The target was the MORN repeat protein from Leptospira.

Target sequence: MDEKKSLKSSMRSKYFIVLFFCIFVFCKSNQKICEGENCRNGKHTVPFENGDIFEGDFLEDIKHGFGKYQHLNGDTFEGEYKYGYKDGPGSYRYANGDQFIGNYVKGKKQGLGKYIFADGFILEGTWFQNELSGKAKITNAKGSLVLEGYWHQNSFIGFKPKQESNDTIEISNPK

Starting minibinder sequence: MDDEEERELEERIRRILRILAYLLEQAMKLAVDDVDDEEREERRERYKMIMKMFFSYLRELMRLRRELRRRRRR

Predicted starting complex, target first:
Amino acid sequence: MDEKKSLKSSMRSKYFIVLFFCIFVFCKSNQKICEGENCRNGKHTVPFENGDIFEGDFLEDIKHGFGKYQHLNGDTFEGEYKYGYKDGPGSYRYANGDQFIGNYVKGKKQGLGKYIFADGFILEGTWFQNELSGKAKITNAKGSLVLEGYWHQNSFIGFKPKQESNDTIEISNPK
Amino acid sequence: MDDEEERELEERIRRILRILAYLLEQAMKLAVDDVDDEEREERRERYKMIMKMFFSYLRELMRLRRELRRRRRR
């Protein structure tokens, strides 16, 4: 007796759900809401129309968390995303064999980083909005200093701070 | 006479170091990852040209540094 009433109530609830779904869909006038499987959350692999592939974490269809991006041209990125942007630590490998390892803020290189040339030279420095800013140095594959300098506001400003070290000595003592 | 030649060599080395610094700045401005495919290809071609010049001057720097060391052994 009670189970049959519960079944009838359940079937009425199913009719209600169908009716409310149609009404809500019709009453939601201008935009579709991203819901369920149509809104990617968690880890997914996404091929794009331009041939690029992303594998990583999503929050509501937006890259958010750790991810790997494969460009069709052979470049790759591996690192943190926030709200669709590279943000946090990451590694960008260029198709020519160069590599950047460092930090990103809103998609741009920013902070301490290392640019490794395919031939083994290493540039260590500070970036601001994808450009060198502050102290930077290049070492050869043996670890010997080749060049050290300072950049500010996208411009090279000199080889030494005012505190005098030894650009002249570096020139005078070939390695 | 030898002092004059050493000073000229040091000045040439300093000029080349400044050129390398500017070429490095330009190369790093081109090594960005958030551009469309057409711009990325254009930047890659410019980067190749910049880096070709960079390594040319780097080889000259290394030659001059060896020359400077050789003269100082006298």
């Amino acid at each position: 007796m009670d189970e049959k009433k519960s079944l009838k109530s359940s079937m009425r609830s199913k009719y209600f759900i169908v009716l409310f779904f149609c009404i809500f869909v019709f009453c939601k006038s201008n935009q579709k809401i991203c819901e369920g499987e149509n809104c990617r959350n968690g880890k997914h692999t996404v091929p794009f129309e331009n041939g690029d592939i992303f594998e990583g974490d999503f929050l509501e269809d937006i890259k958010h968390g750790f991810g790997k991006y494969q460009h069709l041209n052979g470049d790759t990125f591996e690192g943190e995303y926030k709200y669709g942007y590279k943000d946090g630590p990451g590694s960008y490998r260029y198709a020519n064999g160069d590599q950047f390892i460092g930090n990103y803020v809103k998609g741009k290189k920013q902070g301490l980083g290392k640019y490794i040339f395919a031939d083994g030279f290493i540039l260590e420095g500070t970036w601001f909005q994808n450009e060198l800013s502050g102290k930077a140095k290049i070492t050869n594959a043996k670890g010997s200093l080749v060049l050290e300098g300072y950049w500010h506001q996208n411009s090279f400003i000199g080889f030494k701070p005012k505190q005098e070290s030894n650009d002249t000595i570096e020139i005078s003592n070939p390695k | 006479m030898d002092d004059e030649e050493e000073r000229e060599l040091e000045e040439r080395i300093r000029r080349i170091l400044r050129i390398l610094a500017y070429l490095l700045e330009q190369a790093m401005k081109l090594a960005v990852d958030d551009v469309d495919d057409e711009e990325r290809e254009e930047r890659r071609e410019r980067y190749k040209m910049i880096m070709k010049m960079f390594f040319s001057y780097l080889r000259e720097l290394m030659r001059l540094r060896r020359e400077l060391r050789r003269r100082r052994r006298r």

All structures and effects on binding described here were computed, not measured.

## Step 1: L24Y

L24, on the binder's first helix, lay against the target's L123, I138 and W151. The change to tyrosine was predicted to reduce binding sharply. No reliable pose emerged, probably because this nonpolar patch could not accommodate a larger ring with a polar tip. The starting design remained the incumbent.

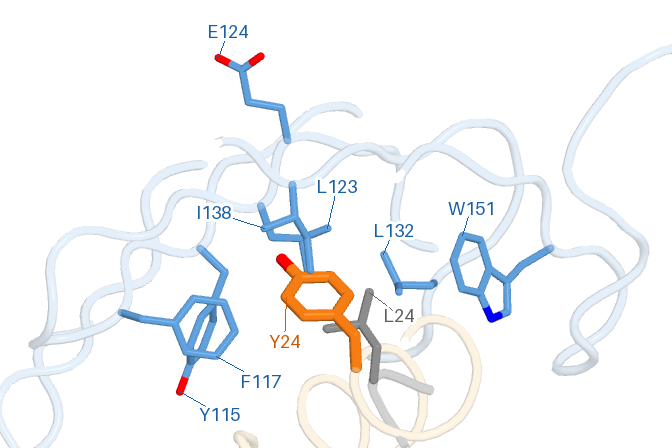
L24Y laid onto the earlier pose near L123, I138 and W151, with the old side chain gray, the new one orange and target residues blue. Only one of the repeated predictions is pictured each time, with dashes for its possible hydrogen bonds; the discussion ignores those that don't recur across predictions.

## Step 2: Y47F

Y47, on the second helix, hydrogen-bonded to the target's D98 and Y115. With phenylalanine there, binding was expected to stay about level, and the incumbent was kept. The ring still rested on Y115, but the hydrogen bonds went, as did the binder's L24 contact with I138 and its R44 salt bridge to D75. The hydroxyl seemed dispensable, perhaps because its bonds barely repaid the cost of shedding water.

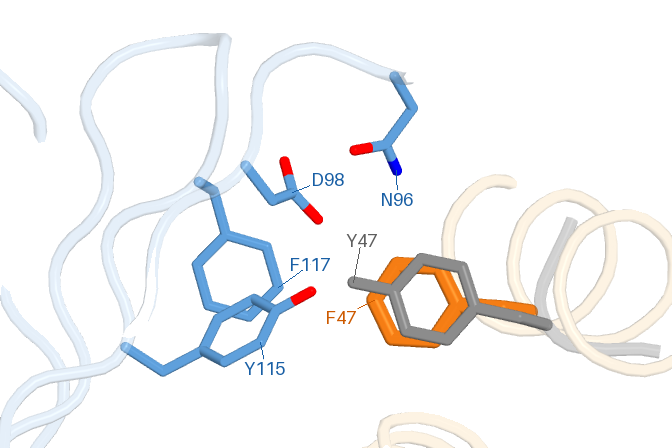
Y47F with target residues N96, D98, Y115 and F117.

## Step 3: A31P

A31, in the loop between the helices, made backbone hydrogen bonds to the target's Y94 and K109 and touched Y94 and Y115. Proline was predicted to make little difference and was not adopted. The binder took a different pose, however, with P31 lacking any lasting contact, so the tie did not show that proline suited the original site.

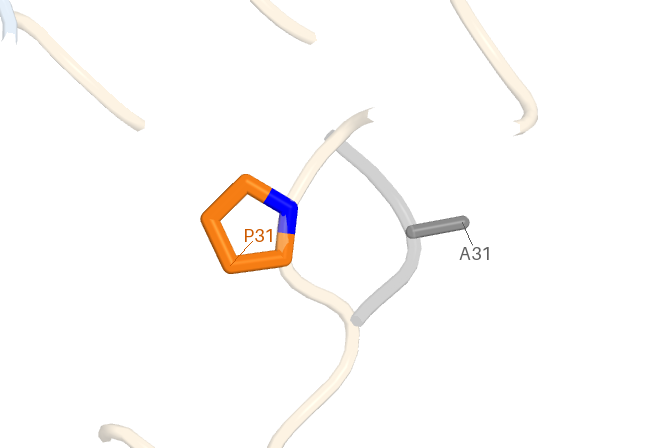
A31P, with the old binder laid onto the new pose and no target residue close enough to draw.

## Step 4: A21F

A21, on the first helix, sat against the target's F156 and F159. Relative to the incumbent, phenylalanine was predicted to disfavor complex formation, and it was dropped. The pose changed and F21 found no consistent partner, suggesting that the ring did not fit the space alanine had occupied.

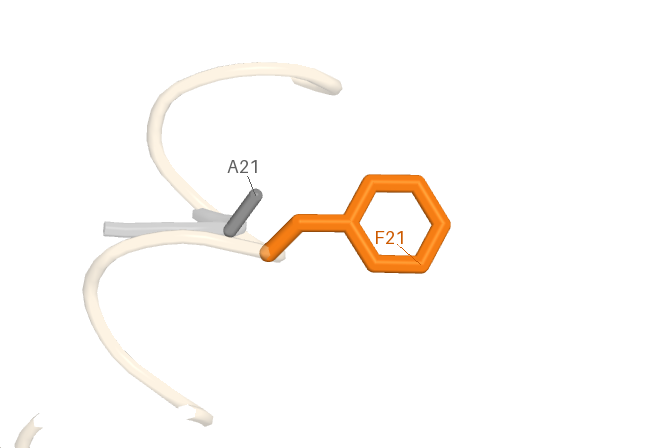
A21F, with the old binder laid onto the new pose and no target residue within drawing range.

## Step 5: R14D+L17F+F55L

On the first helix, R14 touched the target's I171, and L17 touched L147 and F159. On the second, F55 lay against the target's D119 and F121. The variant was classed as strongly lowering predicted affinity and was discarded. It gave no dependable pose, and the charge reversal could not be separated from the reshaping of the nonpolar side chains.

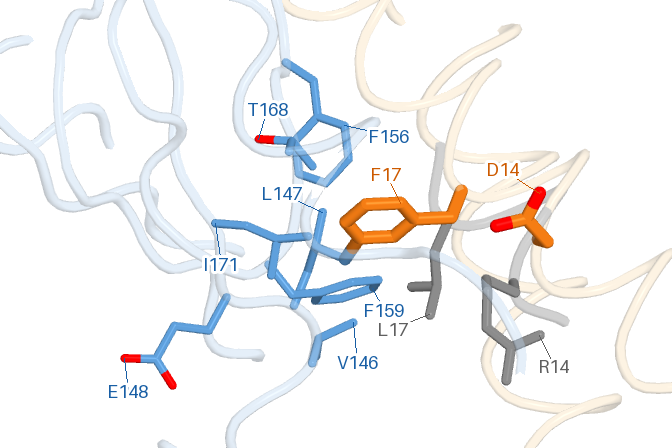
L17F and R14D near target residues L147, F156, F159 and I171.

## Step 6: A31S+R65Q+R69H

A31 held the loop against the target's Y94, K109 and Y115. On the second helix, R65 hydrogen-bonded to the backbone of the target's V146 and touched P174, while R69 had no regular partner. Together the changes made modelled binding much weaker, and the incumbent stood. The pose was uncertain. Disturbing both the loop and the distant R65 anchor may have been responsible, but no change was isolated.

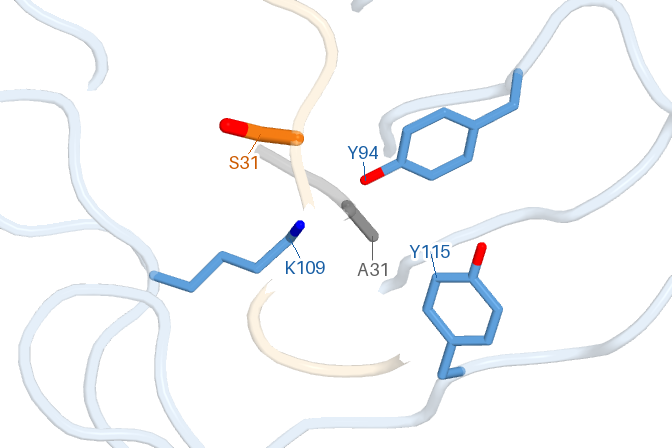
A31S laid onto the earlier pose beside target residues Y94, K109 and Y115.

## Step 7: D33Y

The loop's D33 formed a salt bridge with the target's K86, hydrogen-bonded to Y104 and touched Y92. Tyrosine was predicted to reduce binding greatly and was rejected. No convincing pose remained. A compact carboxylate can accept bonds from lysine and tyrosine at once, which a bulky neutral ring probably could not replicate.

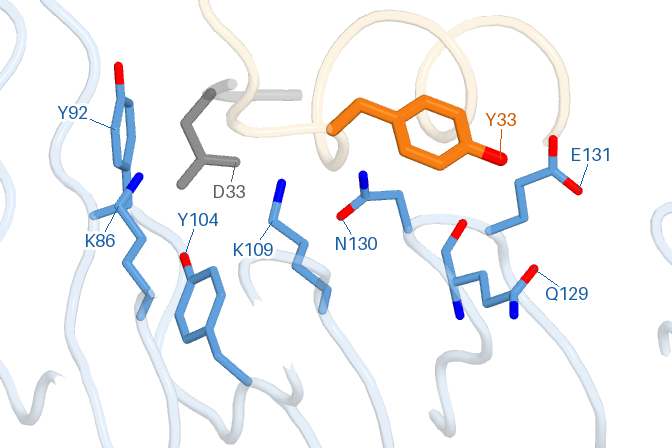
D33Y laid onto the earlier pose among target residues K86, Y92, Y104 and K109.

## Step 8: R14K+D34R+F55W

R14 touched the target's I171, the loop's D34 had no stable contact, and F55 met the target's D119 and F121. With all three replaced, binding was expected to fall far below that of the incumbent, which stayed. The complex could not be placed reliably. An arginine near the target's K86 might have been repelled, or tryptophan might have been too large, but the step could not distinguish these causes.

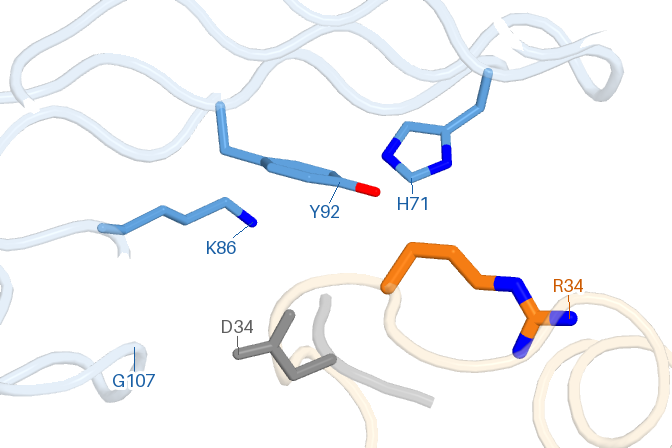
D34R laid onto the earlier pose near target residues H71, K86 and Y92.

## Step 9: R40Y

R40, on the second helix, only grazed the target's H71, N73, D75 and Y92. The prediction for tyrosine was better binding, and the variant became the incumbent. Y40 rested on N73 and hydrogen-bonded to D75, while the binder's R44 lost its salt bridge to that aspartate. The pose shifted, giving the binder's D33 a hydrogen bond to Y94 and a salt bridge to K109, and its D34 a hydrogen bond to H71. A rigid ring with a hydroxyl probably suited this polar edge better than a flexible arginine and helped seat the loop.

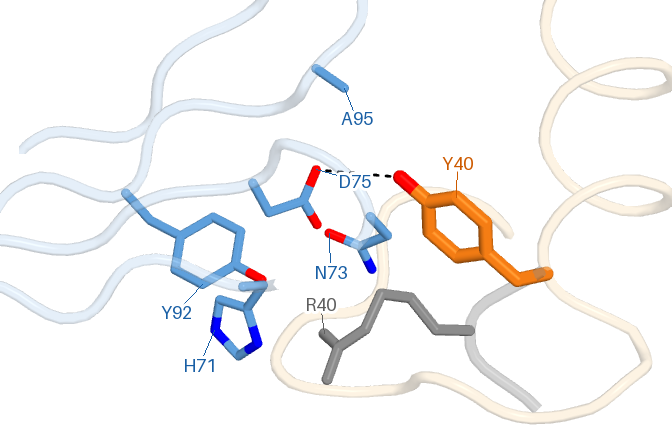
R40Y with target residues H71, N73, D75 and Y92.

## Step 10: R18L+D36E+K48E

R18, on the first helix, leaned on the target's F159, whereas D36 in the loop and K48 on the second helix had no persistent contacts. Relative to the incumbent, the combination was predicted to favor the complex, and all three changes were carried forward. L18 kept the F159 contact, and neither glutamate gained a regular partner. Leucine may have matched the aromatic surface better, or the reduced positive charge may have helped, but the contacts did not settle the matter.

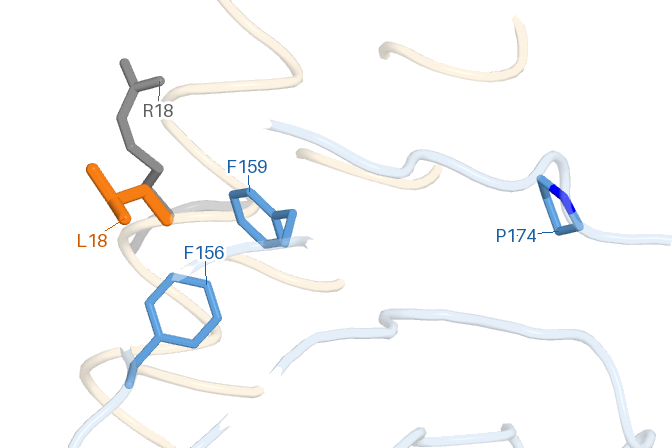
R18L near target residues F156, F159 and P174.

## Step 11: K29T

K29, late in the first helix, rested on the target's N154. The threonine variant roughly preserved predicted affinity and did not displace the incumbent. The shorter side chain merely brushed N154, which suggested that this contact contributed little.

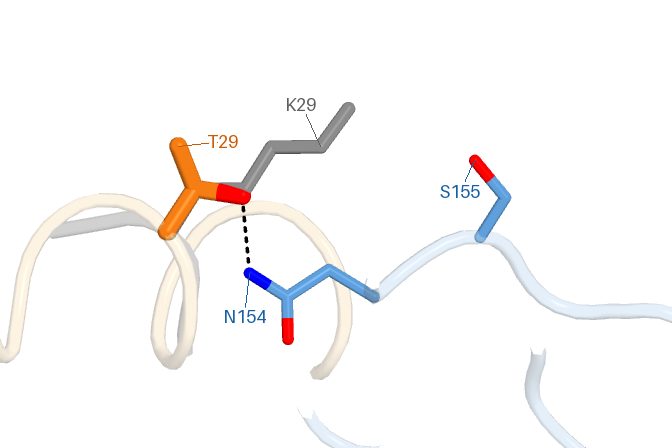
K29T beside target residues N154 and S155.

## Step 12: A21V

In the incumbent, A21 touched the target's F156. Valine made computed binding much weaker and was not kept. V21 reached L147, W151, F156 and F159, yet the added contacts brought no benefit. As with phenylalanine, extra bulk probably kept the helix from sitting close to the target.

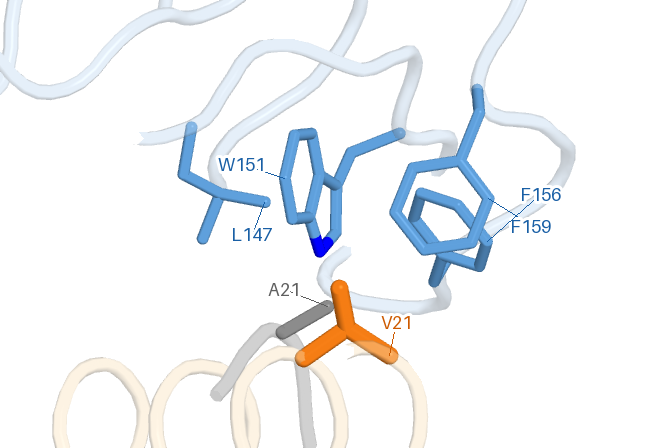
A21V among target residues L147, W151, F156 and F159.

## Step 13: A21H+D33L+Y40I

A21 touched the target's F156, and Y40 engaged N73 and D75. Between them, the binder's D33 paired with the target's K86 and K109, hydrogen-bonded to Y94 and Y104, and touched Y92. The three changes were predicted to reduce binding severely and were set aside. No trustworthy pose was found. Crowding at position 21 and the loss of polar groups at 33 and 40 were all plausible causes, consistent with earlier steps.

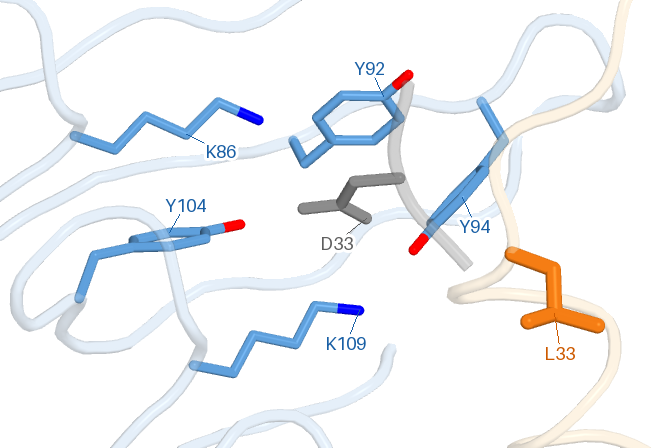
D33L laid onto the earlier pose among target residues K86, Y92, Y94, Y104 and K109.

## Step 14: L17I

L17, on the first helix, lay against the target's F159. With isoleucine, binding was expected to drop steeply, so the incumbent was retained. I17 touched L147 as well as F159, while the binder's distant Y40 lost its packing against D75. These small differences did not explain so large an effect, although branching next to the backbone may have altered how the helix sat.

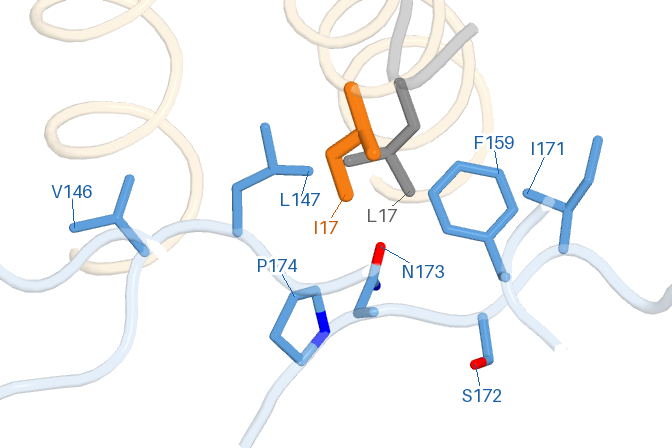
L17I near target residues V146, L147, F159 and I171.

## Step 15: A21F

Phenylalanine was tried again in place of A21, which touched the target's F156, now with the changes from steps 9 and 10 present. The predicted result was far worse binding, and alanine stayed. This time F21 contacted L147, E148, G149, W151, F156 and F159, while the binder's L20 reached L147 and its F55 reached F117. The ring probably acted as a wedge, touching widely while spoiling the overall fit.

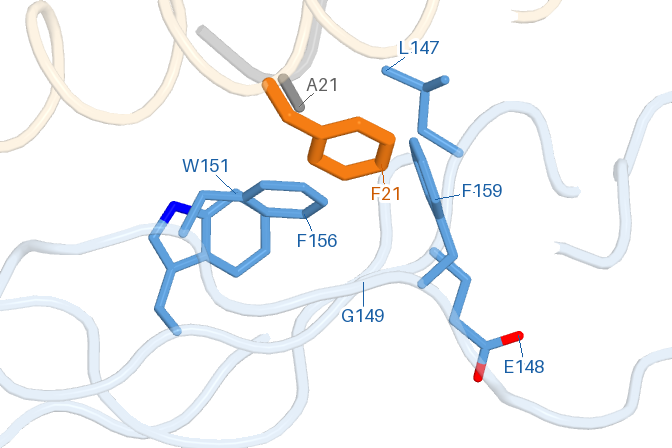
A21F among target residues L147, G149, W151, F156 and F159.

## Step 16: L58A

L58, on the second helix, pressed on the target's F121 and V146. Relative to the incumbent, alanine was predicted to favor complex formation, and it was adopted. A58 kept only the F121 contact, but the binder's A21 gained L147, F54 gained F121 and L61 gained V146. Removing bulk apparently let both helices settle closer to the target.

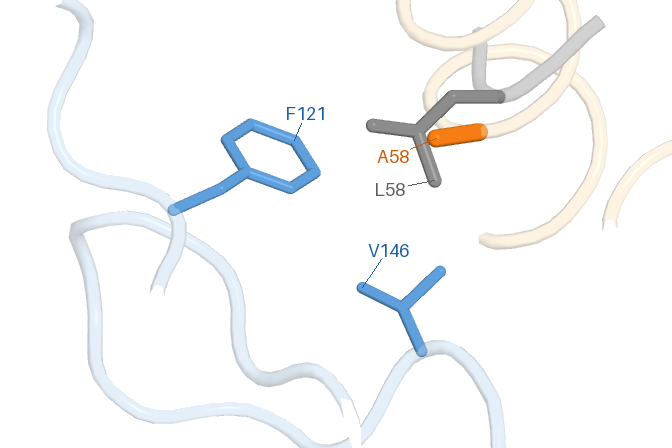
L58A with target residues F121 and V146.

## What the predictions favored

The best design carried R18L+D36E+R40Y+K48E+L58A. It had a confidently modelled interface and was predicted to bind far better than the start.

Final sequence: MDDEEERELEERIRRILLILAYLLEQAMKLAVDDVEDEEYEERRERYEMIMKMFFSYARELMRLRRELRRRRRR

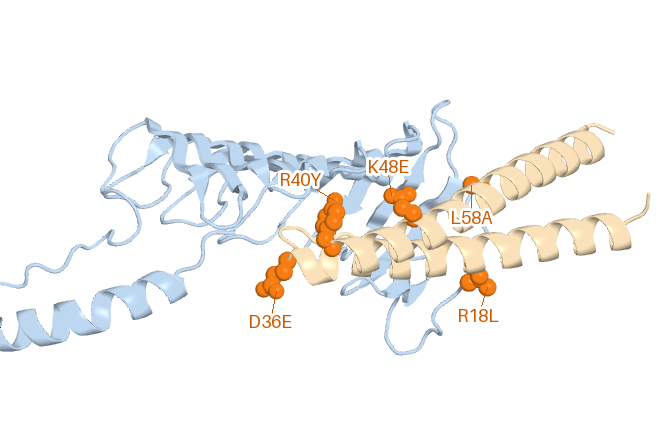
The final complex, with the target pale blue, the binder pale orange and side chains that differ from the start as orange spheres.

The predictions favored a closely fitted nonpolar face. The binder's L17 and L18 covered the target's F159, and L24 met L123, I138 and W151. The binder's M28, M51, F54 and F55 spread across the patch around the target's F117 and F121. Alanine was preferred at binder positions 21 and 58, apparently because it allowed a close approach.

Polar groups secured the edges. The loop was best served by aspartate at 33, facing the target's Y94, Y104 and K109, with the binder's D34 now paired with K86. Tyrosine at 40 supplied a hydrogen bond to the target's D75. The binder's E25 and R65 bonded to target backbone, and its E48 reached N96 in the final model, though none of these was tested alone. The Y47 hydroxyl and the K29 side chain seemed to matter less.

The changes to avoid were anything larger than alanine at 21, tyrosine at 24, isoleucine at 17 and loss of the carboxylate at 33. On this target, the predictions favored side chains sized to their space over those that simply touched more residues.